Mutations in a minibinder against a Rotaria kinesin light chain

The target was kinesin light chain from Rotaria, possibly a single domain of the protein.

Target sequence: MRQKFLHENYLDLADSYHSIGSLHSDIVNYLKALDFYDRALKISEKTLPENHPVVAATYRDIGTVYNHMGNYSEALKFHDTALKIKENVLPDNHSDIATSCDSIGSVYNNMGNYSKALEFTIKHAK

Starting binder: MEEEARELLKILKKMLRKVKASTKEEVAYYRARGNKPNAEEAISRKLYEAEELLAVIVRLFRR

Predicted structure:
Amino acid sequence: MRQKFLHENYLDLADSYHSIGSLHSDIVNYLKALDFYDRALKISEKTLPENHPVVAATYRDIGTVYNHMGNYSEALKFHDTALKIKENVLPDNHSDIATSCDSIGSVYNNMGNYSKALEFTIKHAK
Amino acid sequence: MEEEARELLKILKKMLRKVKASTKEEVAYYRARGNKPNAEEAISRKLYEAEELLAVIVRLFRR
């Protein structure tokens, strides 16, 4: 009973850190966004299963911030991490997997690697 | 103590919903008009308040 209550409160804390990070990202405070996302991950690592939706969403949003900053290697790394979490729990044709592939395609597009960008966009269109 | 932390979490969640709504409106207003970061500064103050409340809540859970 008490463990369930503490678990639910830690979920709300991780979600709150993630929300604050997302708000900082929206106003182009990328370094603060990353700081709050890292805080959300640290709570999640201790209190949530690895496949929890908040964990995958946090990795995705970190990848998006790095993409906006032009740090494409980190963007790909974090988007790939989010994709792998989703692939472990979702069927191959799930829309959340397609969304991750679109995010990876967006990074390749920003790098000027248009053939890889197209490859990831088409990969889950079928 | 647990009741106090839960109540503060509810307040924080409400604050974050309001800040998110304001942020969405401000970002849309900026992009439509090309205006500058003064609205961003006001949003930053609201975010600071939410961050301070979250820090208080975290300290209560660690006790």

All structures and outcomes described here were predicted computationally, and none has been tested by experiment.

1. The first step, L12V/K13L, was computed to be unfavorable. Binder K13 had formed a salt bridge with target D12, and leucine replaced it with uncharged contacts to target D12 and S16. Binder position 12, also on the first helix, only grazed target S16 as either leucine or valine. Losing the charge partner of an aspartate was the likelier cost, though the two mutations were not separated. The starting design remained the running best.

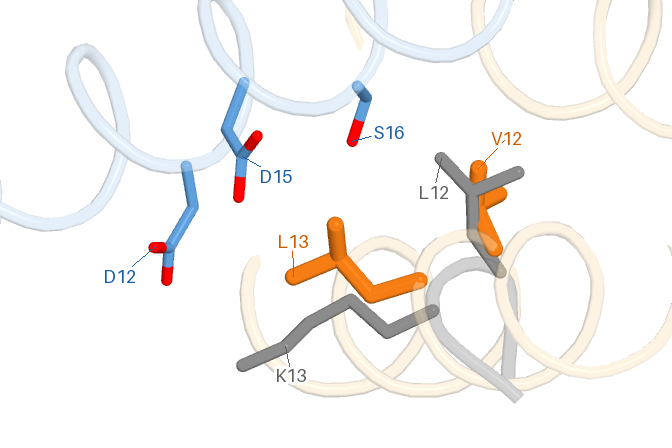
K13L and L12V near target D12, D15 and S16, with old side chains in gray, new ones in orange and target residues in blue. Here and below, any dashes link polar atoms that lie close in one sampled model; only those that persist from model to model count as bonds in the text.

2. I43V, on the binder's second helix, was predicted to be harmless but no help. Valine, one carbon smaller, still lay against target I27, so either branched side chain seemed able to cover that spot. Isoleucine stayed.

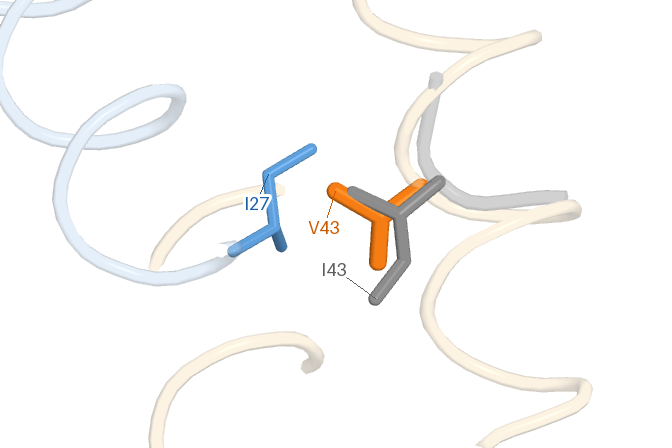
I43V beside target I27.

3. With F61M, predicted affinity was higher. Near the end of the second helix, phenylalanine had rested against target N9 and L13; methionine kept both and also reached Y10. Elsewhere, binder E2 gained a backbone hydrogen bond to target N9, and binder R6 a salt bridge with target D12. A flexible hydrophobic chain probably fitted this patch better than a rigid ring. This design became the running best.

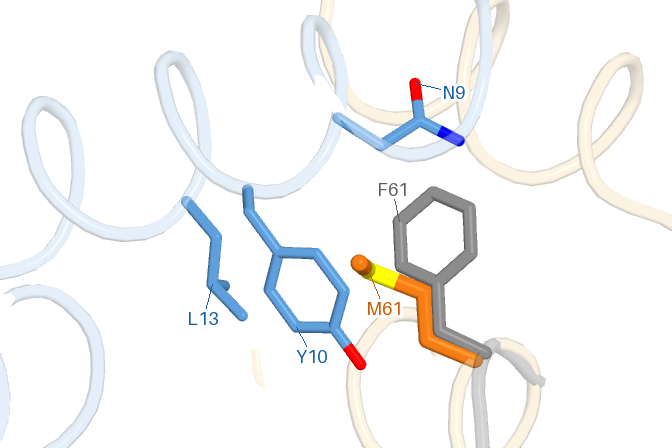
F61M with target N9, Y10 and L13.

4. The calculation disfavored E2I/L12Y/E40D. Binder E2 had made a salt bridge with target R2 as well as the backbone hydrogen bond to N9, and isoleucine traded these for contacts with target M1 and F5. Tyrosine at binder position 12 met target S16, much as leucine had. Shortening binder E40 to aspartate ended its faint contact with target I27, and binder R6 lost its bridge to target D12. The lost polar bonds may have been responsible, but no single mutation could be blamed, and all were dropped.

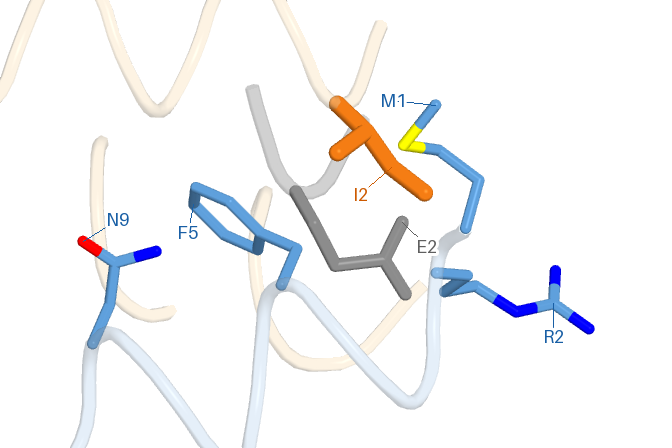
E2I with target M1, R2, F5 and N9.

5. E2Q/E40R was computed to be favorable. Glutamine at binder position 2 gave up the salt bridge with target R2, but kept the backbone hydrogen bond to N9, added further hydrogen bonding to that asparagine and touched L6. On the second helix, arginine reached where glutamate had hardly made contact, lying along target I27 and hydrogen bonding to its backbone and to target N29. Either mutation could have supplied the gain, and the bridge to target R2 was evidently dispensable in this combination. Both entered the running best.

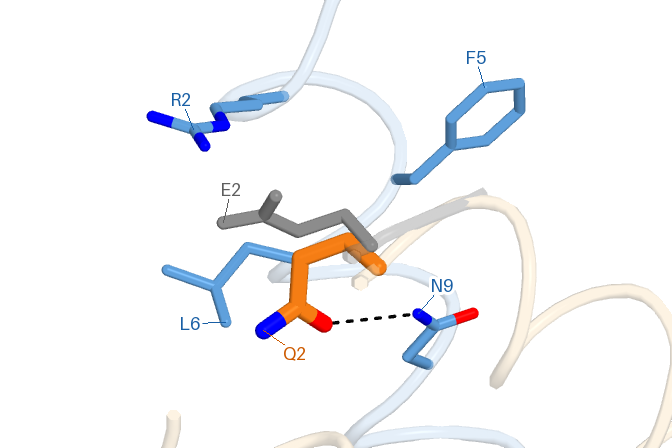
E2Q with target R2, F5, L6 and N9.

6. Predicted affinity was much lower with L47I/L54Y, both on the second helix. Isoleucine at binder position 47 kept leucine's contacts with target L23 and H24 and added I27. Tyrosine at 54 kept target L13 and Y17, added S16 and hydrogen bonded to the backbone of L13. These local gains did not explain the result. Possibly the large ring crowded the middle of the interface, which would fit the loss of more distant contacts, from binder Q2 to target N9 through the backbone and from binder E3 to target F5. Neither mutation was kept.

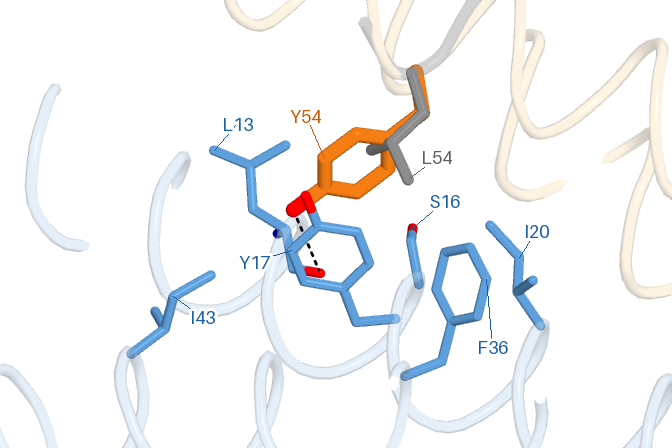
L54Y among target L13, S16, Y17, I20, F36 and I43.

7. K20R left predicted affinity about the same. Like lysine, arginine at this first-helix position lay against target L23, and it added hydrogen bonds to target S22 and the backbone of S19. Such bonds may earn little at an exposed edge, where water competes for the same groups. Lysine was retained.

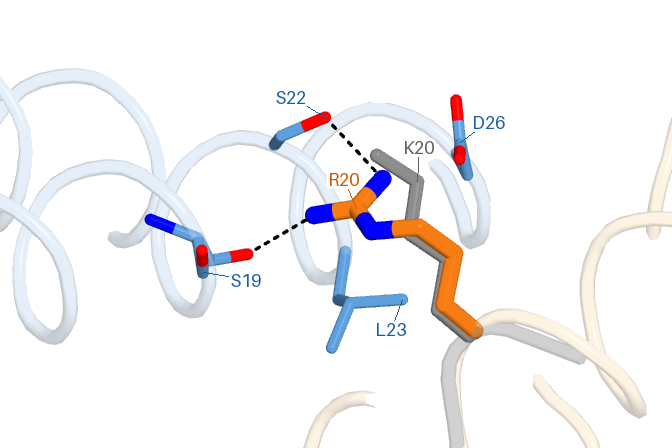
K20R with target S19, S22, L23 and D26.

8. V27M/N38R/L54A was favored by the calculation. Methionine at binder position 27 just brushed target D26, where valine had made no lasting contact, and binder position 38 stayed clear of the target as either residue. Alanine at 54 gave up leucine's packing against target L13 and Y17, retaining only a light touch on Y17, while binder L9 gained contact with target L13. A smaller side chain may have let the helices settle more comfortably, consistent with step 6, although the other mutations could also have contributed. All three were carried into the running best.

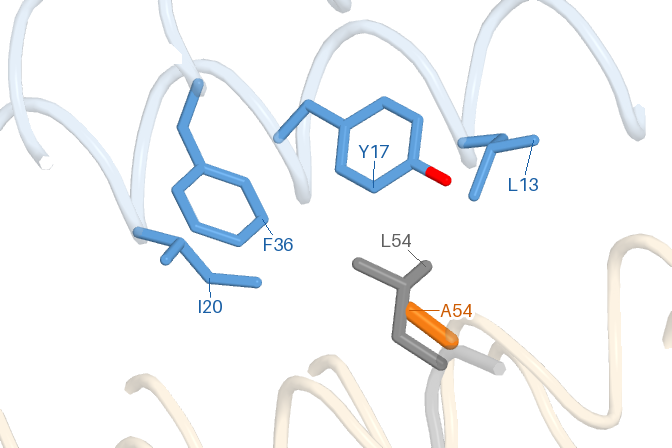
L54A with target L13, Y17, I20 and F36.

9. K20R/Y29E was computed to be neutral. Arginine again lay against target L23 and hydrogen bonded to S22, this time also forming a salt bridge with D26. Binder position 29 had no consistent contact with the target as tyrosine or glutamate, which fitted its apparent indifference. The running best was unchanged.

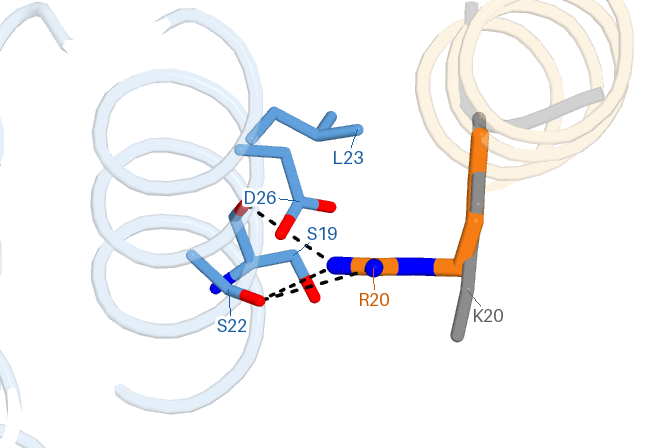
K20R near target S19, S22, L23 and D26.

10. K20R alone, now on the design from step 8, again made no real difference to predicted affinity. The contact with target L23 and the new bridge to D26 both appeared. This suggested that Y29E had not been masking a benefit in step 9, and that the bridge was worth little. Lysine stayed.

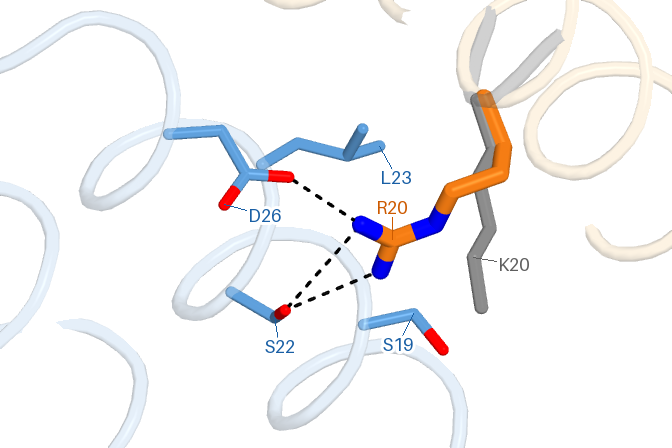
K20R alongside target S19, S22, L23 and D26.

11. The pair K20R/L47I was predicted to be harmless, without any gain, and was not adopted. Arginine now only skimmed target L23, while isoleucine at binder position 47 added target I27 to leucine's contacts with L23 and H24. Since K20R was neutral alone, L47I seemed tolerated. That pointed to L54Y as the main cause of the large drop in step 6, although the surrounding binder had changed since then.

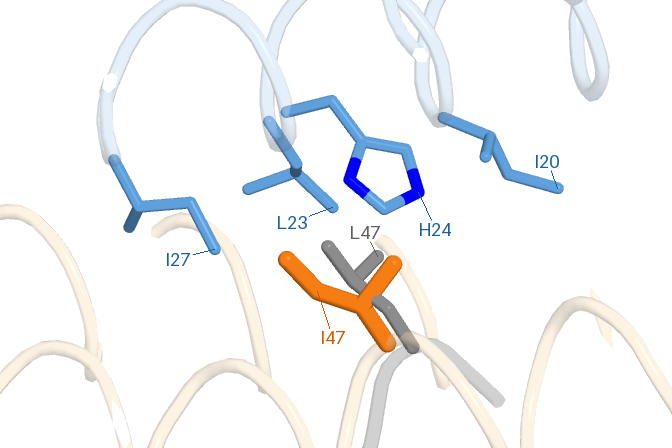
L47I with target I20, L23, H24 and I27.

12. Q2K/L16N/V58D was predicted to be harmful. Lysine at binder position 2 touched target L6 but lost glutamine's hydrogen bonds to N9. Asparagine at 16 exchanged leucine's packing against target S16 and I20 for a hydrogen bond to the S16 backbone and contact with S19. Aspartate at 58 stayed against target L13, as valine had, and hydrogen bonded to Y17. The new bonds probably could not pay for placing polar groups on a hydrophobic surface, though the loss at target N9 may have mattered too. All were discarded.

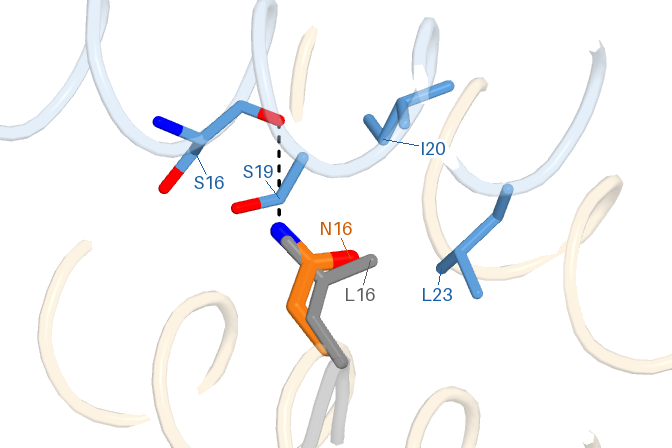
L16N with target S16, S19, I20 and L23.

13. L9F/L16Y/M61W was strongly disfavored by the calculation and was dropped. No reliable binding arrangement emerged, so the new contacts could not be read. In the running best, binder L9 had covered target N9, D12 and L13, binder L16 had covered target S16 and I20, and binder M61 had covered target N9, Y10 and L13. Aromatic rings at all these closely fitted positions may simply have been too bulky together.

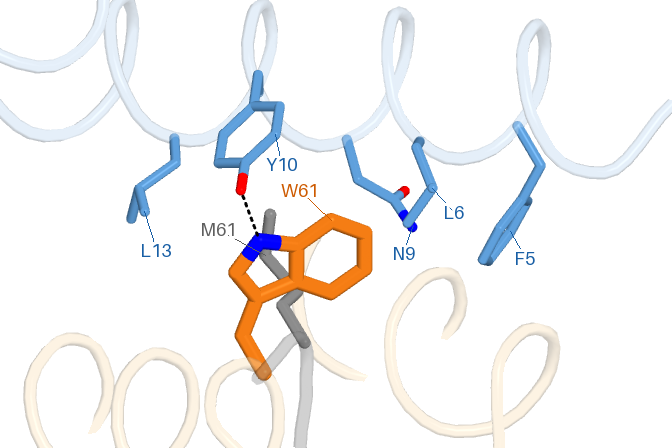
M61W with target F5, L6, N9, Y10 and L13.

14. With T23D/E51D/A54F, predicted affinity was far lower, and the binder could not be placed with confidence. Binder E51 had stretched across target I20 and F36, hydrogen bonding to H24 and forming a salt bridge with K32. Aspartate has the same charge but may have been too short to do this. Phenylalanine also put a ring back at binder position 54, and T23D placed an acid where threonine had lightly touched target L23, I27 and the acidic D26. Any of these could have done the damage, and none was kept.

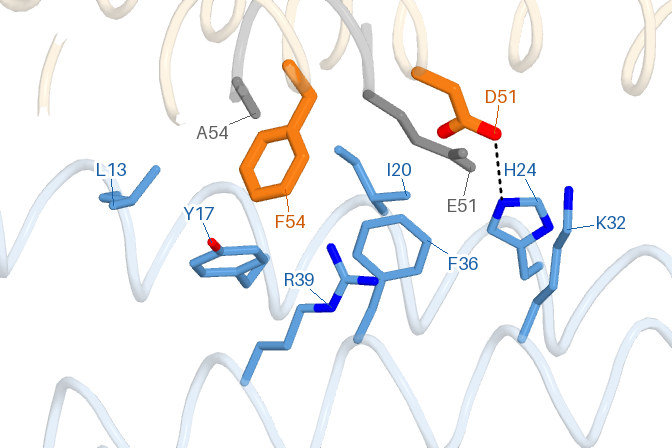
E51D and A54F with target L13, Y17, I20, H24, K32, F36 and R39.

15. The calculation was indifferent to K36I. Neither lysine nor isoleucine at this position on the binder's second helix engaged the target, so there was little at the interface to gain or lose. The running best stood.

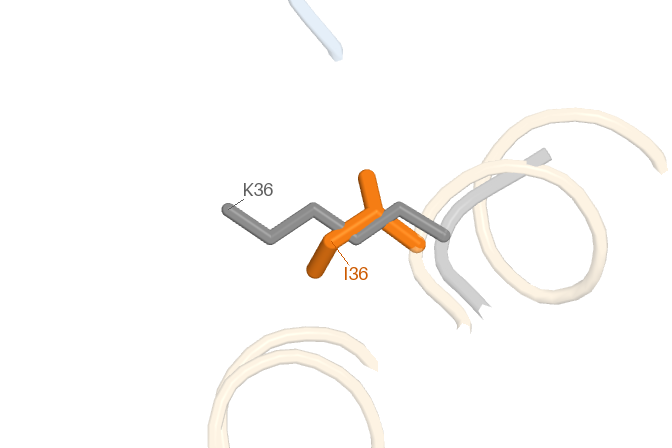
K36I, with no target residue close enough to be drawn.

16. E3A/L16I/L47M was computed to be unfavorable. Alanine removed the contact between binder E3 and target F5. Isoleucine at 16 kept target S16 and I20 and added S19, while methionine at 47 kept target L23 and H24 and added I20. Nearby, binder E51 lost its salt bridge with target K32. The lost contacts perhaps outweighed the extra packing, and the mutations were set aside.

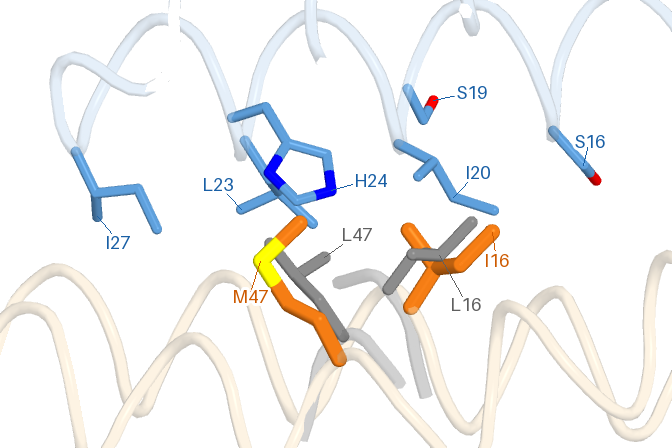
L16I and L47M with target S16, S19, I20, L23, H24 and I27.

17. For R6E/L12V, predicted affinity was lower. Glutamate at binder position 6 still lay against target F5, but it replaced a positive charge with a negative one near target E8 and D12, which may have been repulsive. Valine weakened the contact between binder position 12 and target S16, and binder M61 lost touch with target L13. L12V had also been part of the unfavorable step 1, so the charge reversal could not take all the blame. Neither was retained.

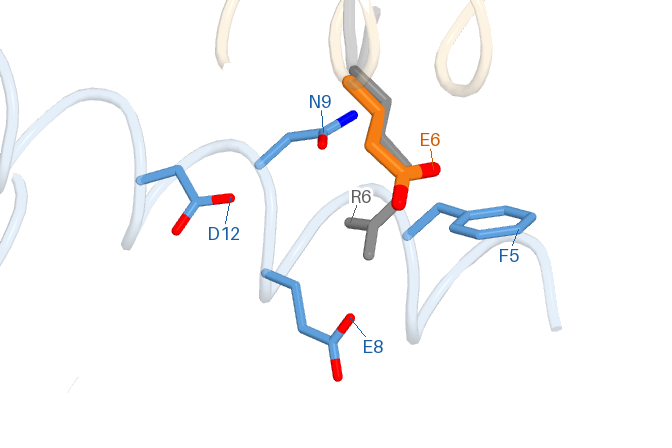
R6E with target F5, E8, N9 and D12.

18. L9K/K20R/E51D was predicted to be very harmful and gave no trustworthy model of the complex. K20R had been neutral alone, leaving the other two as suspects. Lysine put a charge where binder L9 had packed against target N9, D12 and L13, and aspartate again shortened the side chain that had reached target H24 and K32. E51D was common to this step and step 14, which was suggestive, but it was never tried alone. These mutations were dropped as well.

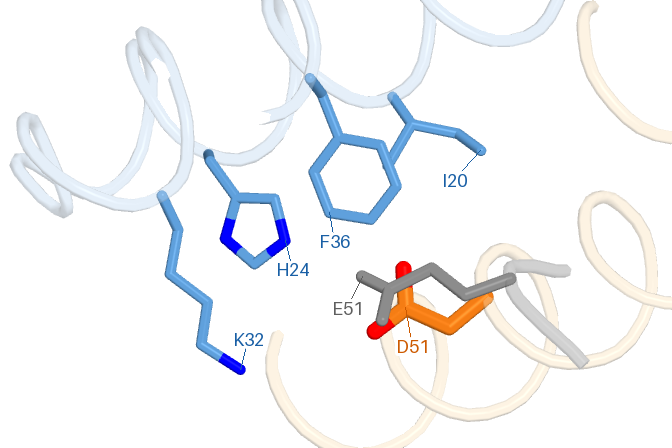
E51D with target I20, H24, K32 and F36.

The best design overall was the one from step 8, carrying E2Q/V27M/N38R/E40R/L54A/F61M. Its predicted affinity was far higher than that of the starting binder, and its interface was modelled with confidence.

Final binder: MQEEARELLKILKKMLRKVKASTKEEMAYYRARGNKPRAREAISRKLYEAEELAAVIVRLMRR

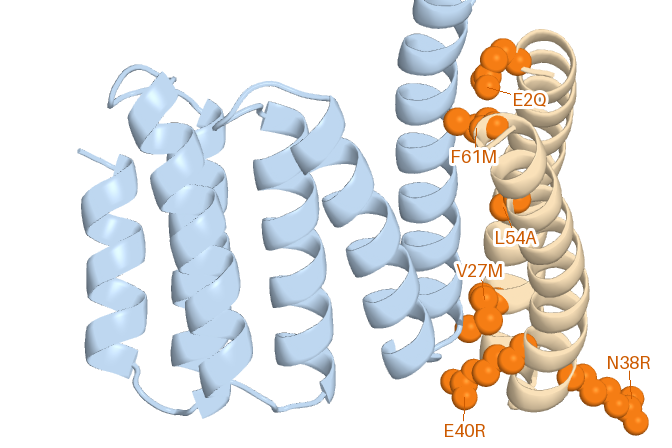
The final complex, with the target in pale blue, the binder in pale orange and side chains that differ from the start as orange spheres.

The predictions favored a binder that covered the hydrophobic stripe of target L13, I20, L23 and I27 with aliphatic side chains of moderate size. Binder L9, L16, V19, I43, L47, V58 and M61 did this work. Methionine in place of phenylalanine at 61 was the only improvement traced to a single mutation, while valine at 43 and isoleucine at 47 appeared tolerated. Binder position 54, facing target Y17, seemed best kept small.

Around that stripe, the favored design had glutamine at binder position 2 to hydrogen bond with target N9, lysine at 13 to pair with target D12, and a full-length glutamate at 51 to reach target H24 and K32. Binder E3 and R6 lay against target F5, binder L12 against target S16, and binder R40 against target I27 and V28. Lysine and arginine served equally at binder position 20, and the mutations at 29 and 36, which did not contact the target, made no evident difference.

The calculation disfavored designs with aromatic rings at binder positions 9, 16 or 54 or tryptophan at 61, polar or charged residues at 9, 16 or 58, an acid at 6, leucine at 13, or aspartate at 51. Each warning came from mutations made in combination, so these are choices to treat with caution rather than individually established penalties.